# Minibinder mutants against a PadR family regulator

The target is a PadR family transcriptional regulator from Desulfurococcus.

Target sequence: MQLDEHEVARTRLLTAPSRMLVLMHLGARRKVDFIRAGLGAGTIYYNLILLEKAGLVRKSGNEYRLTSKGRKLAEALYGFLLKAKEILGDTTLQE

Starting binder: MSEAERKRRIREAFAEFFRRLFAGEELTDAKIDRIIAGVHPADKEELRQLFQKMHREFTEIMYGS

This is the structural model for those sequences.
């Protein structure tokens, strides 16, 4: 069982910074990658600042990369979200 | 209780758990039990173990050695 970028970007179970960490685990590195997954530009900008301040993400040239701590957390969140999908079926439904 | 209602309560518990976890709150076993209090009894133990595991991993990653 896997999660795709749209499922992660739209999940009702996580807040935006956590969604972004999981998207980076799946390969997102540039702002356009988050936009393609379905996140808004203002959300992306604000939360990249928060994630850098938390030591989970760093900017490298024109890309954003997970730090060692960020990678560990993103992997844990991905596994947790997979378990949630096993229980619920679809994590994007509101009702 | 319907299946849809069981799942809705589980979704609410997940959302509350993550909100509090990322706010920096220490999620003791008592707090986790309160987060899942509204979940159907048949679902509680699975969620408790999952939330306890995630909290442990988060704490170790963010604050461990």
């Amino acid at each position: 069982m896997q999660l795709d970028e749209h499922e992660v970007a739209r999940t009702r179970l996580l807040t935006a910074p956590s969604r972004m960490l999981v998207l980076m685990h799946l390969g997102a590195r540039r702002k356009v990658d988050f936009i393609r997954a379905g996140l808004g530009a203002g959300t992306i900008y604000y939360n990249l600042i928060l994630l850098e301040k938390a030591g989970l993400v760093r900017k490298s040239g024109n890309e954003y990369r997970l730090t060692s701590k960020g990678r560990k957390l993103a992997e844990a969140l991905y596994g947790f979200l997979l378990k949630a999908k096993e229980i619920l079926g679809d994590t994007t439904l509101q009702e | 209780m319907s299946e849809a209602e069981r799942k809705r309560r589980i979704r609410e518990a997940f959302a509350e758990f993550f909100r509090r976890l990322f706010a920096g709150e220490e999620l003791t076993d008592a707090k986790i039990d309160r987060i899942i209090a509204g979940v159907h009894p048949a679902d509680k133990e699975e969620l408790r173990q999952l939330f306890q595991k995630m909290h442990r991993e988060f704490t170790e990653i963010m604050y461990g050695s």

Nothing here has been assayed; all structures and effects on binding are model predictions.

## F14L

F14, in binder helix 1, rests against target L13, F80 and A84. The F14L change increases the binder's predicted affinity, and this mutant becomes the incumbent, the design on which the next is built. Leucine keeps those partners and adds target L88, while binder E46 gains a salt bridge to target K83. A smaller hydrophobic side chain may let the helices settle together better.

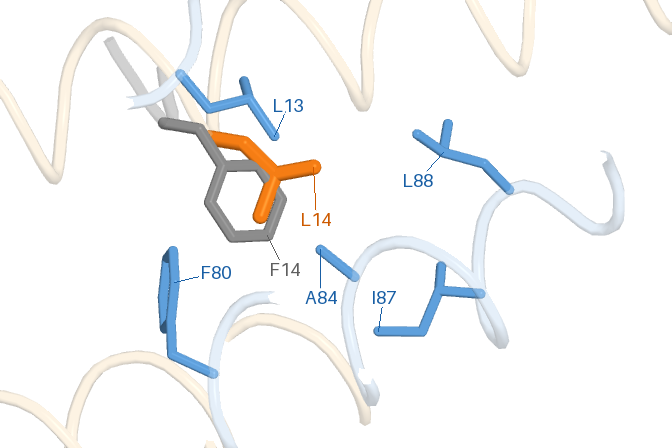
F14L, with the old side chain in gray, the new one in orange, and target L13, F80, A84, I87 and L88 in blue. Only one of the repeated predictions is pictured each time, with dashes for its possible hydrogen bonds; some don't hold up in repeat predictions, and the text doesn't count them.

## I10M

I10, also in binder helix 1, touches target I87 and L88. Per the model, binding after I10M moves sharply downward relative to the incumbent. Methionine reaches the same residues, but binder F18 loses target S18 and L77. The stiffer, branched isoleucine may seat the helix better than a flexible chain.

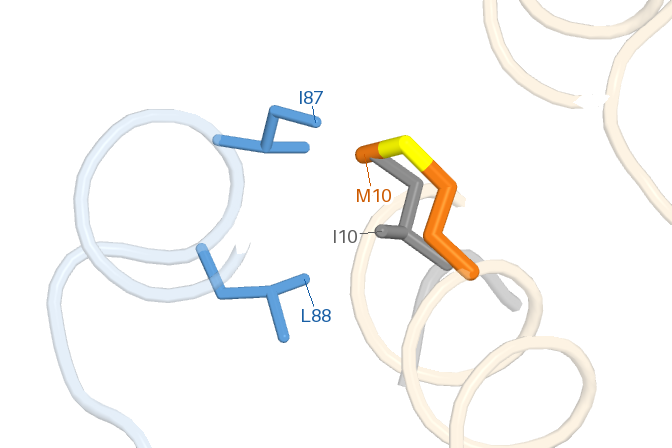
I10M beside target I87 and L88.

## L50Y and I61M

In binder helix 3, L50 lies against target F80 and K83, and I61 against target K72 and L73. L50Y with I61M is a probable large impairment. Both new residues keep those partners, but binder L14 loses target L13, and binder F17 loses target F80. The tyrosine's bulk may disturb helix 1, though the mutations' effects cannot be separated.

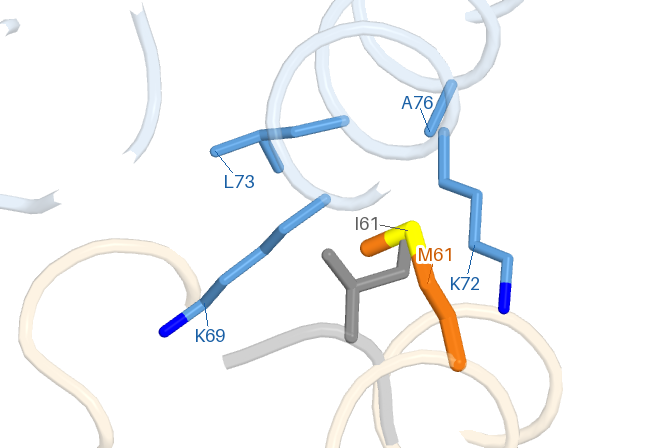
I61M with target K69, K72, L73 and A76.

## I61H

Here binder I61, which meets target K72 and L73, changes alone. After I61H, the binder is predicted to hold the target more loosely than the incumbent does. Histidine has the same neighbors, but its polar ring is probably a poorer match for a leucine and the hydrocarbon stem of a lysine.

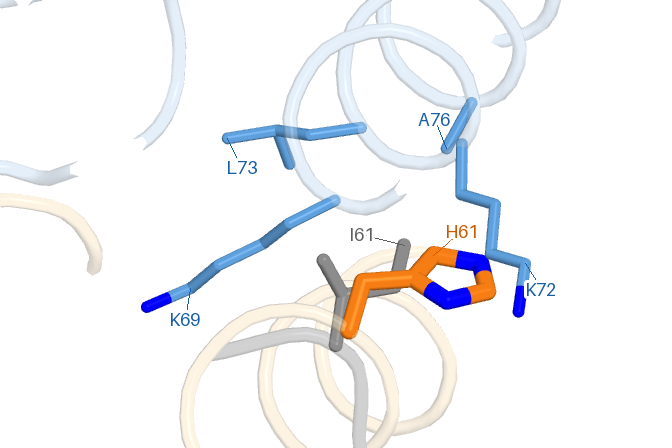
I61H with target K69, K72, L73 and A76.

## M62Y

M62, near the end of binder helix 3, grazes target L56, K69 and L73. The M62Y mutant is expected to bind far less avidly than the incumbent. Tyrosine brushes only K69, and binder F18 and E57 lose target S18 and A76, respectively. A rigid ring may fit badly where methionine can bend, so even a light contact can matter.

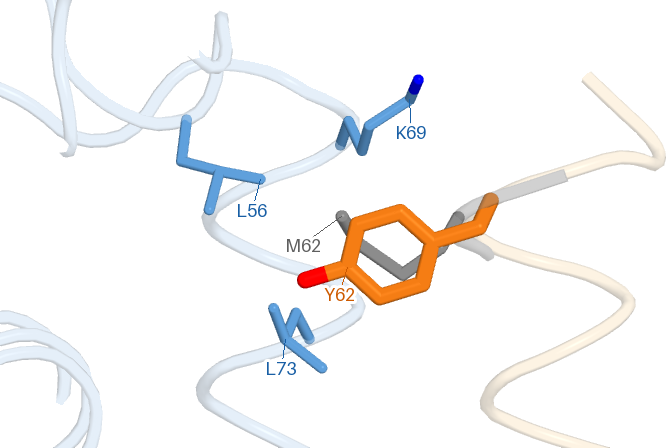
M62Y near target L56, K69 and L73.

## E46A

E46, in binder helix 3, touches target I87 and forms a salt bridge with target K83. The E46A change leaves predicted affinity essentially unaltered, and the incumbent stays. Alanine retains only I87. The bridge seems to add little, perhaps because pairing the charges barely repays the cost of taking them out of water.

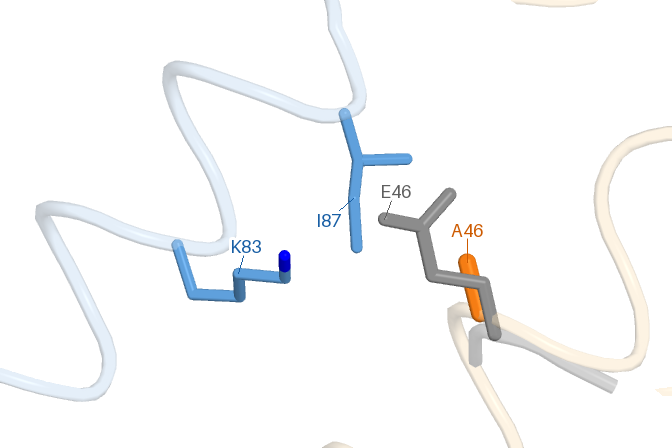
E46A beside target K83 and I87.

## I10T and E57W

Binder I10 contacts target I87 and L88, while E57, in binder helix 3, leans on target A76. Modelled binding after I10T and E57W falls far below the incumbent's. Tryptophan keeps A76, but threonine gives up I87, and helix 1 loses contacts with target L13, S18 and F80. A smaller, more polar residue at position 10 is a plausible cause, although the tryptophan may contribute.

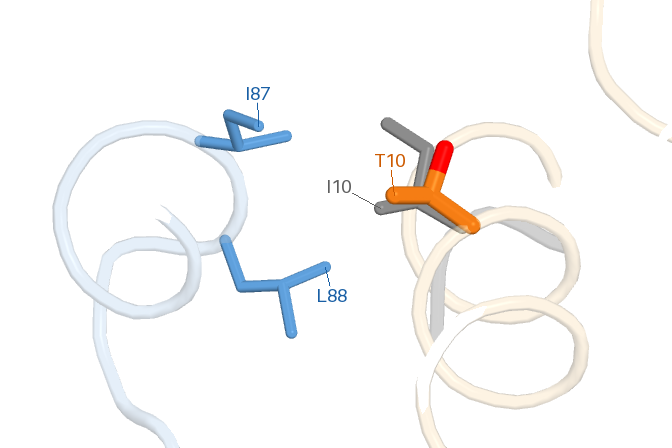
I10T beside target I87 and L88.

## D29E

D29, in binder helix 2, has no lasting contact with the target. The prediction for D29E is a probable wash, and it is not kept. Glutamate also stays clear of the target and preserves the charge, which likely explains the indifference.

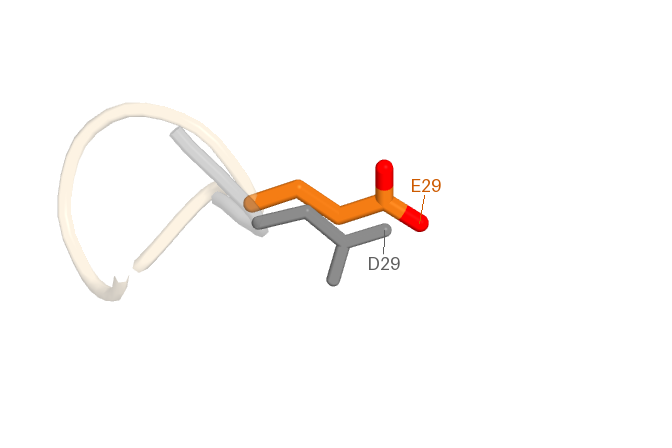
D29E, with no target residue near enough to draw.

## K7R

K7, in binder helix 1, lies along target L88 and hydrogen-bonds to its backbone. After K7R, the modelled binder holds on about as tightly as the incumbent, so lysine stays. Arginine touches target L88 and T92 but lacks the hydrogen bond; the gain and loss may cancel.

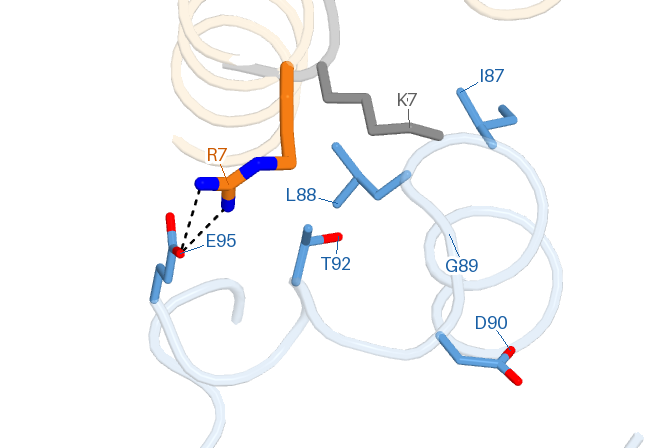
K7R among target L88, D90, T92 and E95.

## L50K and I61R

Binder L50 covers target F80 and K83, and binder I61 adjoins target K72 and L73. The L50K and I61R mutant is expected to bind less avidly than the incumbent. The binder shifts, with the lysine now at target I87 and the arginine at target A76, and helix 1 rearranges its contacts. Positive charges probably suit these hydrophobic, lysine-bordered sites poorly, though neither mutation is tested alone.

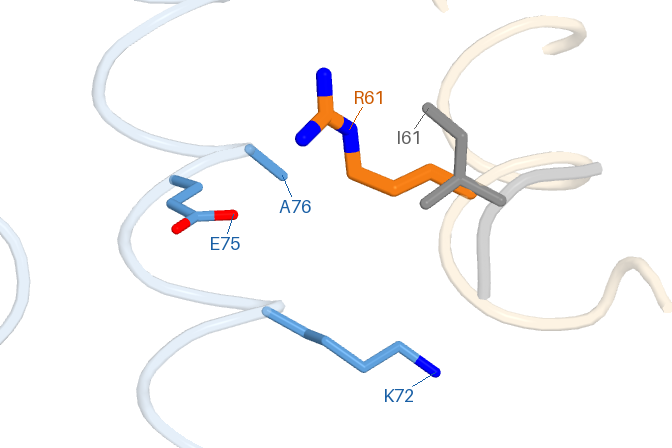
I61R near target K72, E75 and A76, with the old binder overlaid on the new pose.

## F22M

F22, in binder helix 1, sits against target L77. The F22M change raises computed affinity, and the new incumbent carries F14L and F22M. Methionine only skims target S18, so the contacts do not explain the gain. Removing a rigid ring may relieve crowding.

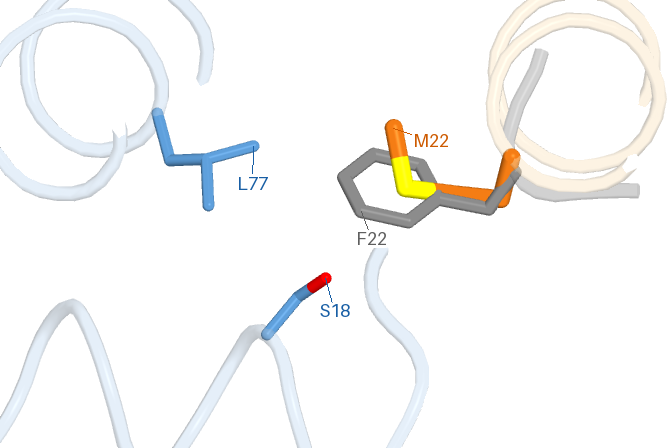
F22M with target S18 and L77.

## E46A alongside F14L and F22M

Binder E46 still pairs with target K83 and touches target I87. Per the model, binding after E46A moves neither up nor down appreciably, and glutamate stays. Alanine keeps I87, which binder L47 now reaches too. The salt bridge again looks dispensable.

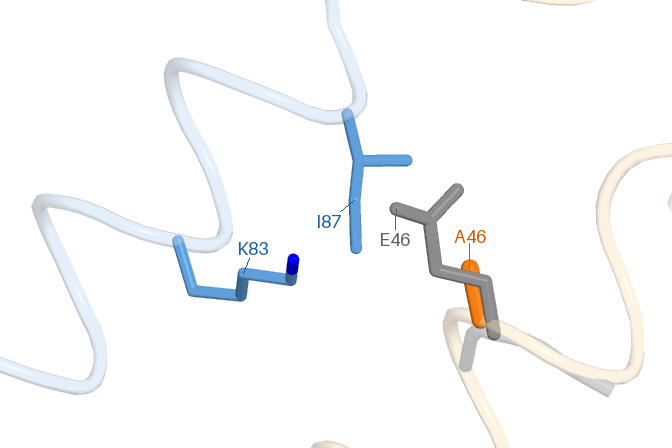
E46A with target K83 and I87.

## M54V

M54, in the middle of binder helix 3, spans target A76, L77 and F80. The prediction for M54V is a probable impairment. Valine reaches only F80, and binder L50 and F51 both lose that ring. Methionine's length seems necessary to fill this stretch, and valine is also less suited to a helix.

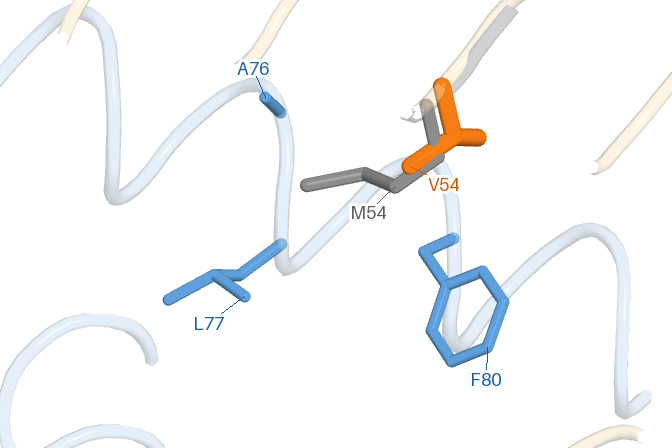
M54V facing target A76, L77 and F80.

## L50F

Binder L50, against target F80 and K83, now changes alone. After L50F, the binder is predicted to grip more loosely than the incumbent. Phenylalanine keeps both partners, but binder F51 loses target F80, and binder M54 loses target L77. A salt bridge from binder R11 to target E95 also goes. The ring may displace its neighbors, consistent with the earlier mutant containing L50Y.

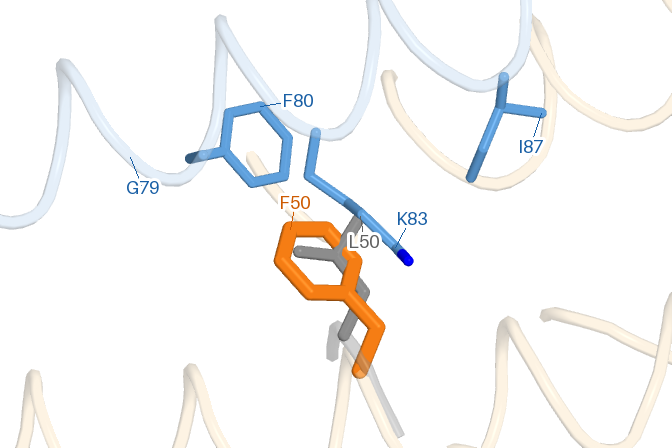
L50F with target G79, F80, K83 and I87.

## L14V and F18M

In helix 1, binder L14 contacts target L13, F80, A84 and L88, while binder F18 meets the target's own L14, S18 and L77. The L14V and F18M mutant is expected to bind more avidly than the incumbent, and replaces it.

Valine keeps target L13 and F80, and methionine trades target S18 for F80. Binder M22 now reaches target T15 and P17, while binder R11 gains target L13 and loses its bridge to target E95. Slimmer side chains may let helix 1 fit better along the target's loop, but the credit belongs to the pair.

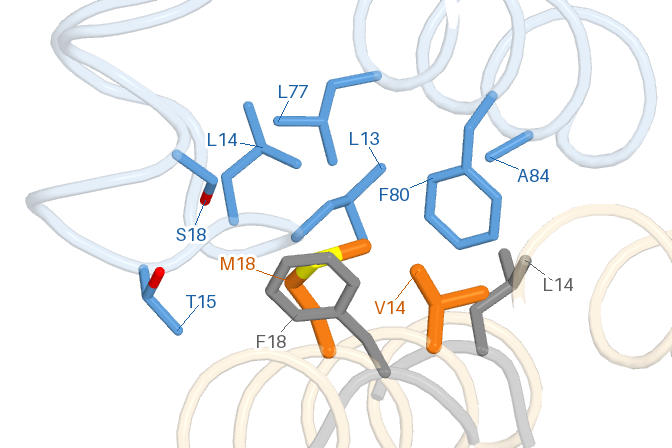
L14V and F18M among target L13, L14, T15, S18, L77, F80 and A84.

## V14Y and E46W

Binder V14 touches target L13 and F80, and binder E46 engages target K83 and I87. Together, V14Y and E46W greatly decrease predicted affinity. Tyrosine adds hydrogen bonds to the backbone of target F80 and A84, and tryptophan keeps only I87. Meanwhile binder K7 loses its hydrogen bond to target L88, and binder I10 and M22 lose target I87 and S18, respectively. Since E46A tolerates losing the salt bridge, added bulk at either site is the likelier cause.

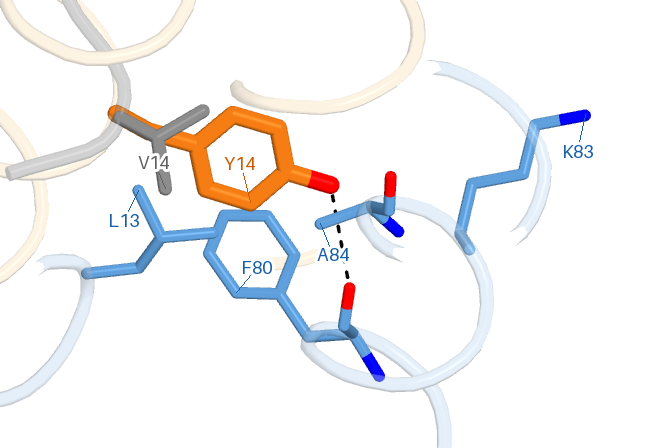
V14Y with target L13, F80, K83 and A84.

## The design carrying F14V, F18M and F22M

The best design is the incumbent produced by L14V and F18M, which differs from the start by F14V, F18M and F22M. It is predicted to bind far better than the starting binder, and its interface is modelled with confidence.

Final sequence: MSEAERKRRIREAVAEFMRRLMAGEELTDAKIDRIIAGVHPADKEELRQLFQKMHREFTEIMYGS

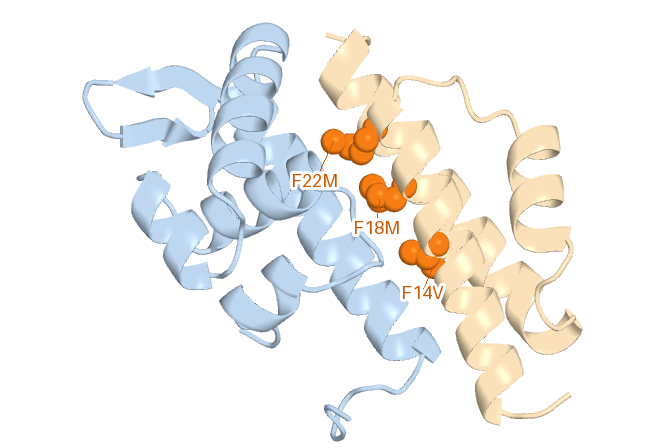
The whole complex, with the target in pale blue, the binder in pale orange, and the side chains changed by F14V, F18M and F22M as orange spheres.

## What the target wants

The predictions favor a hydrophobic face, formed by binder helices 1 and 3, against the target helix bearing L73, A76, L77, F80, A84, I87 and L88. Target F80 is the hub, surrounded by binder V14, F17, M18, L50, F51 and M54.

On binder helix 1, they favor isoleucine at 10 and aliphatic side chains in place of phenylalanine at 14 and 22: leucine or valine at 14, and methionine at 22. Valine at 14 and methionine at 18 are supported only as a pair. On helix 3, they favor leucine at 50, the reach of methionine at 54, isoleucine at 61 and flexible methionine at 62. There is more freedom at the binder's charged positions, where K7R, D29E and E46A make little predicted difference.

The changes to avoid are rings at binder positions 50, 61 and 62, methionine at 10, and shortening 54 to valine. Double mutants also caution against positive charges at 50 and 61, large aromatics at 14 and 46, and threonine at 10 with tryptophan at 57. Overall, the predictions favor side chains that fit without disturbing their neighbors over those that bring extra bulk or hydrogen bonds.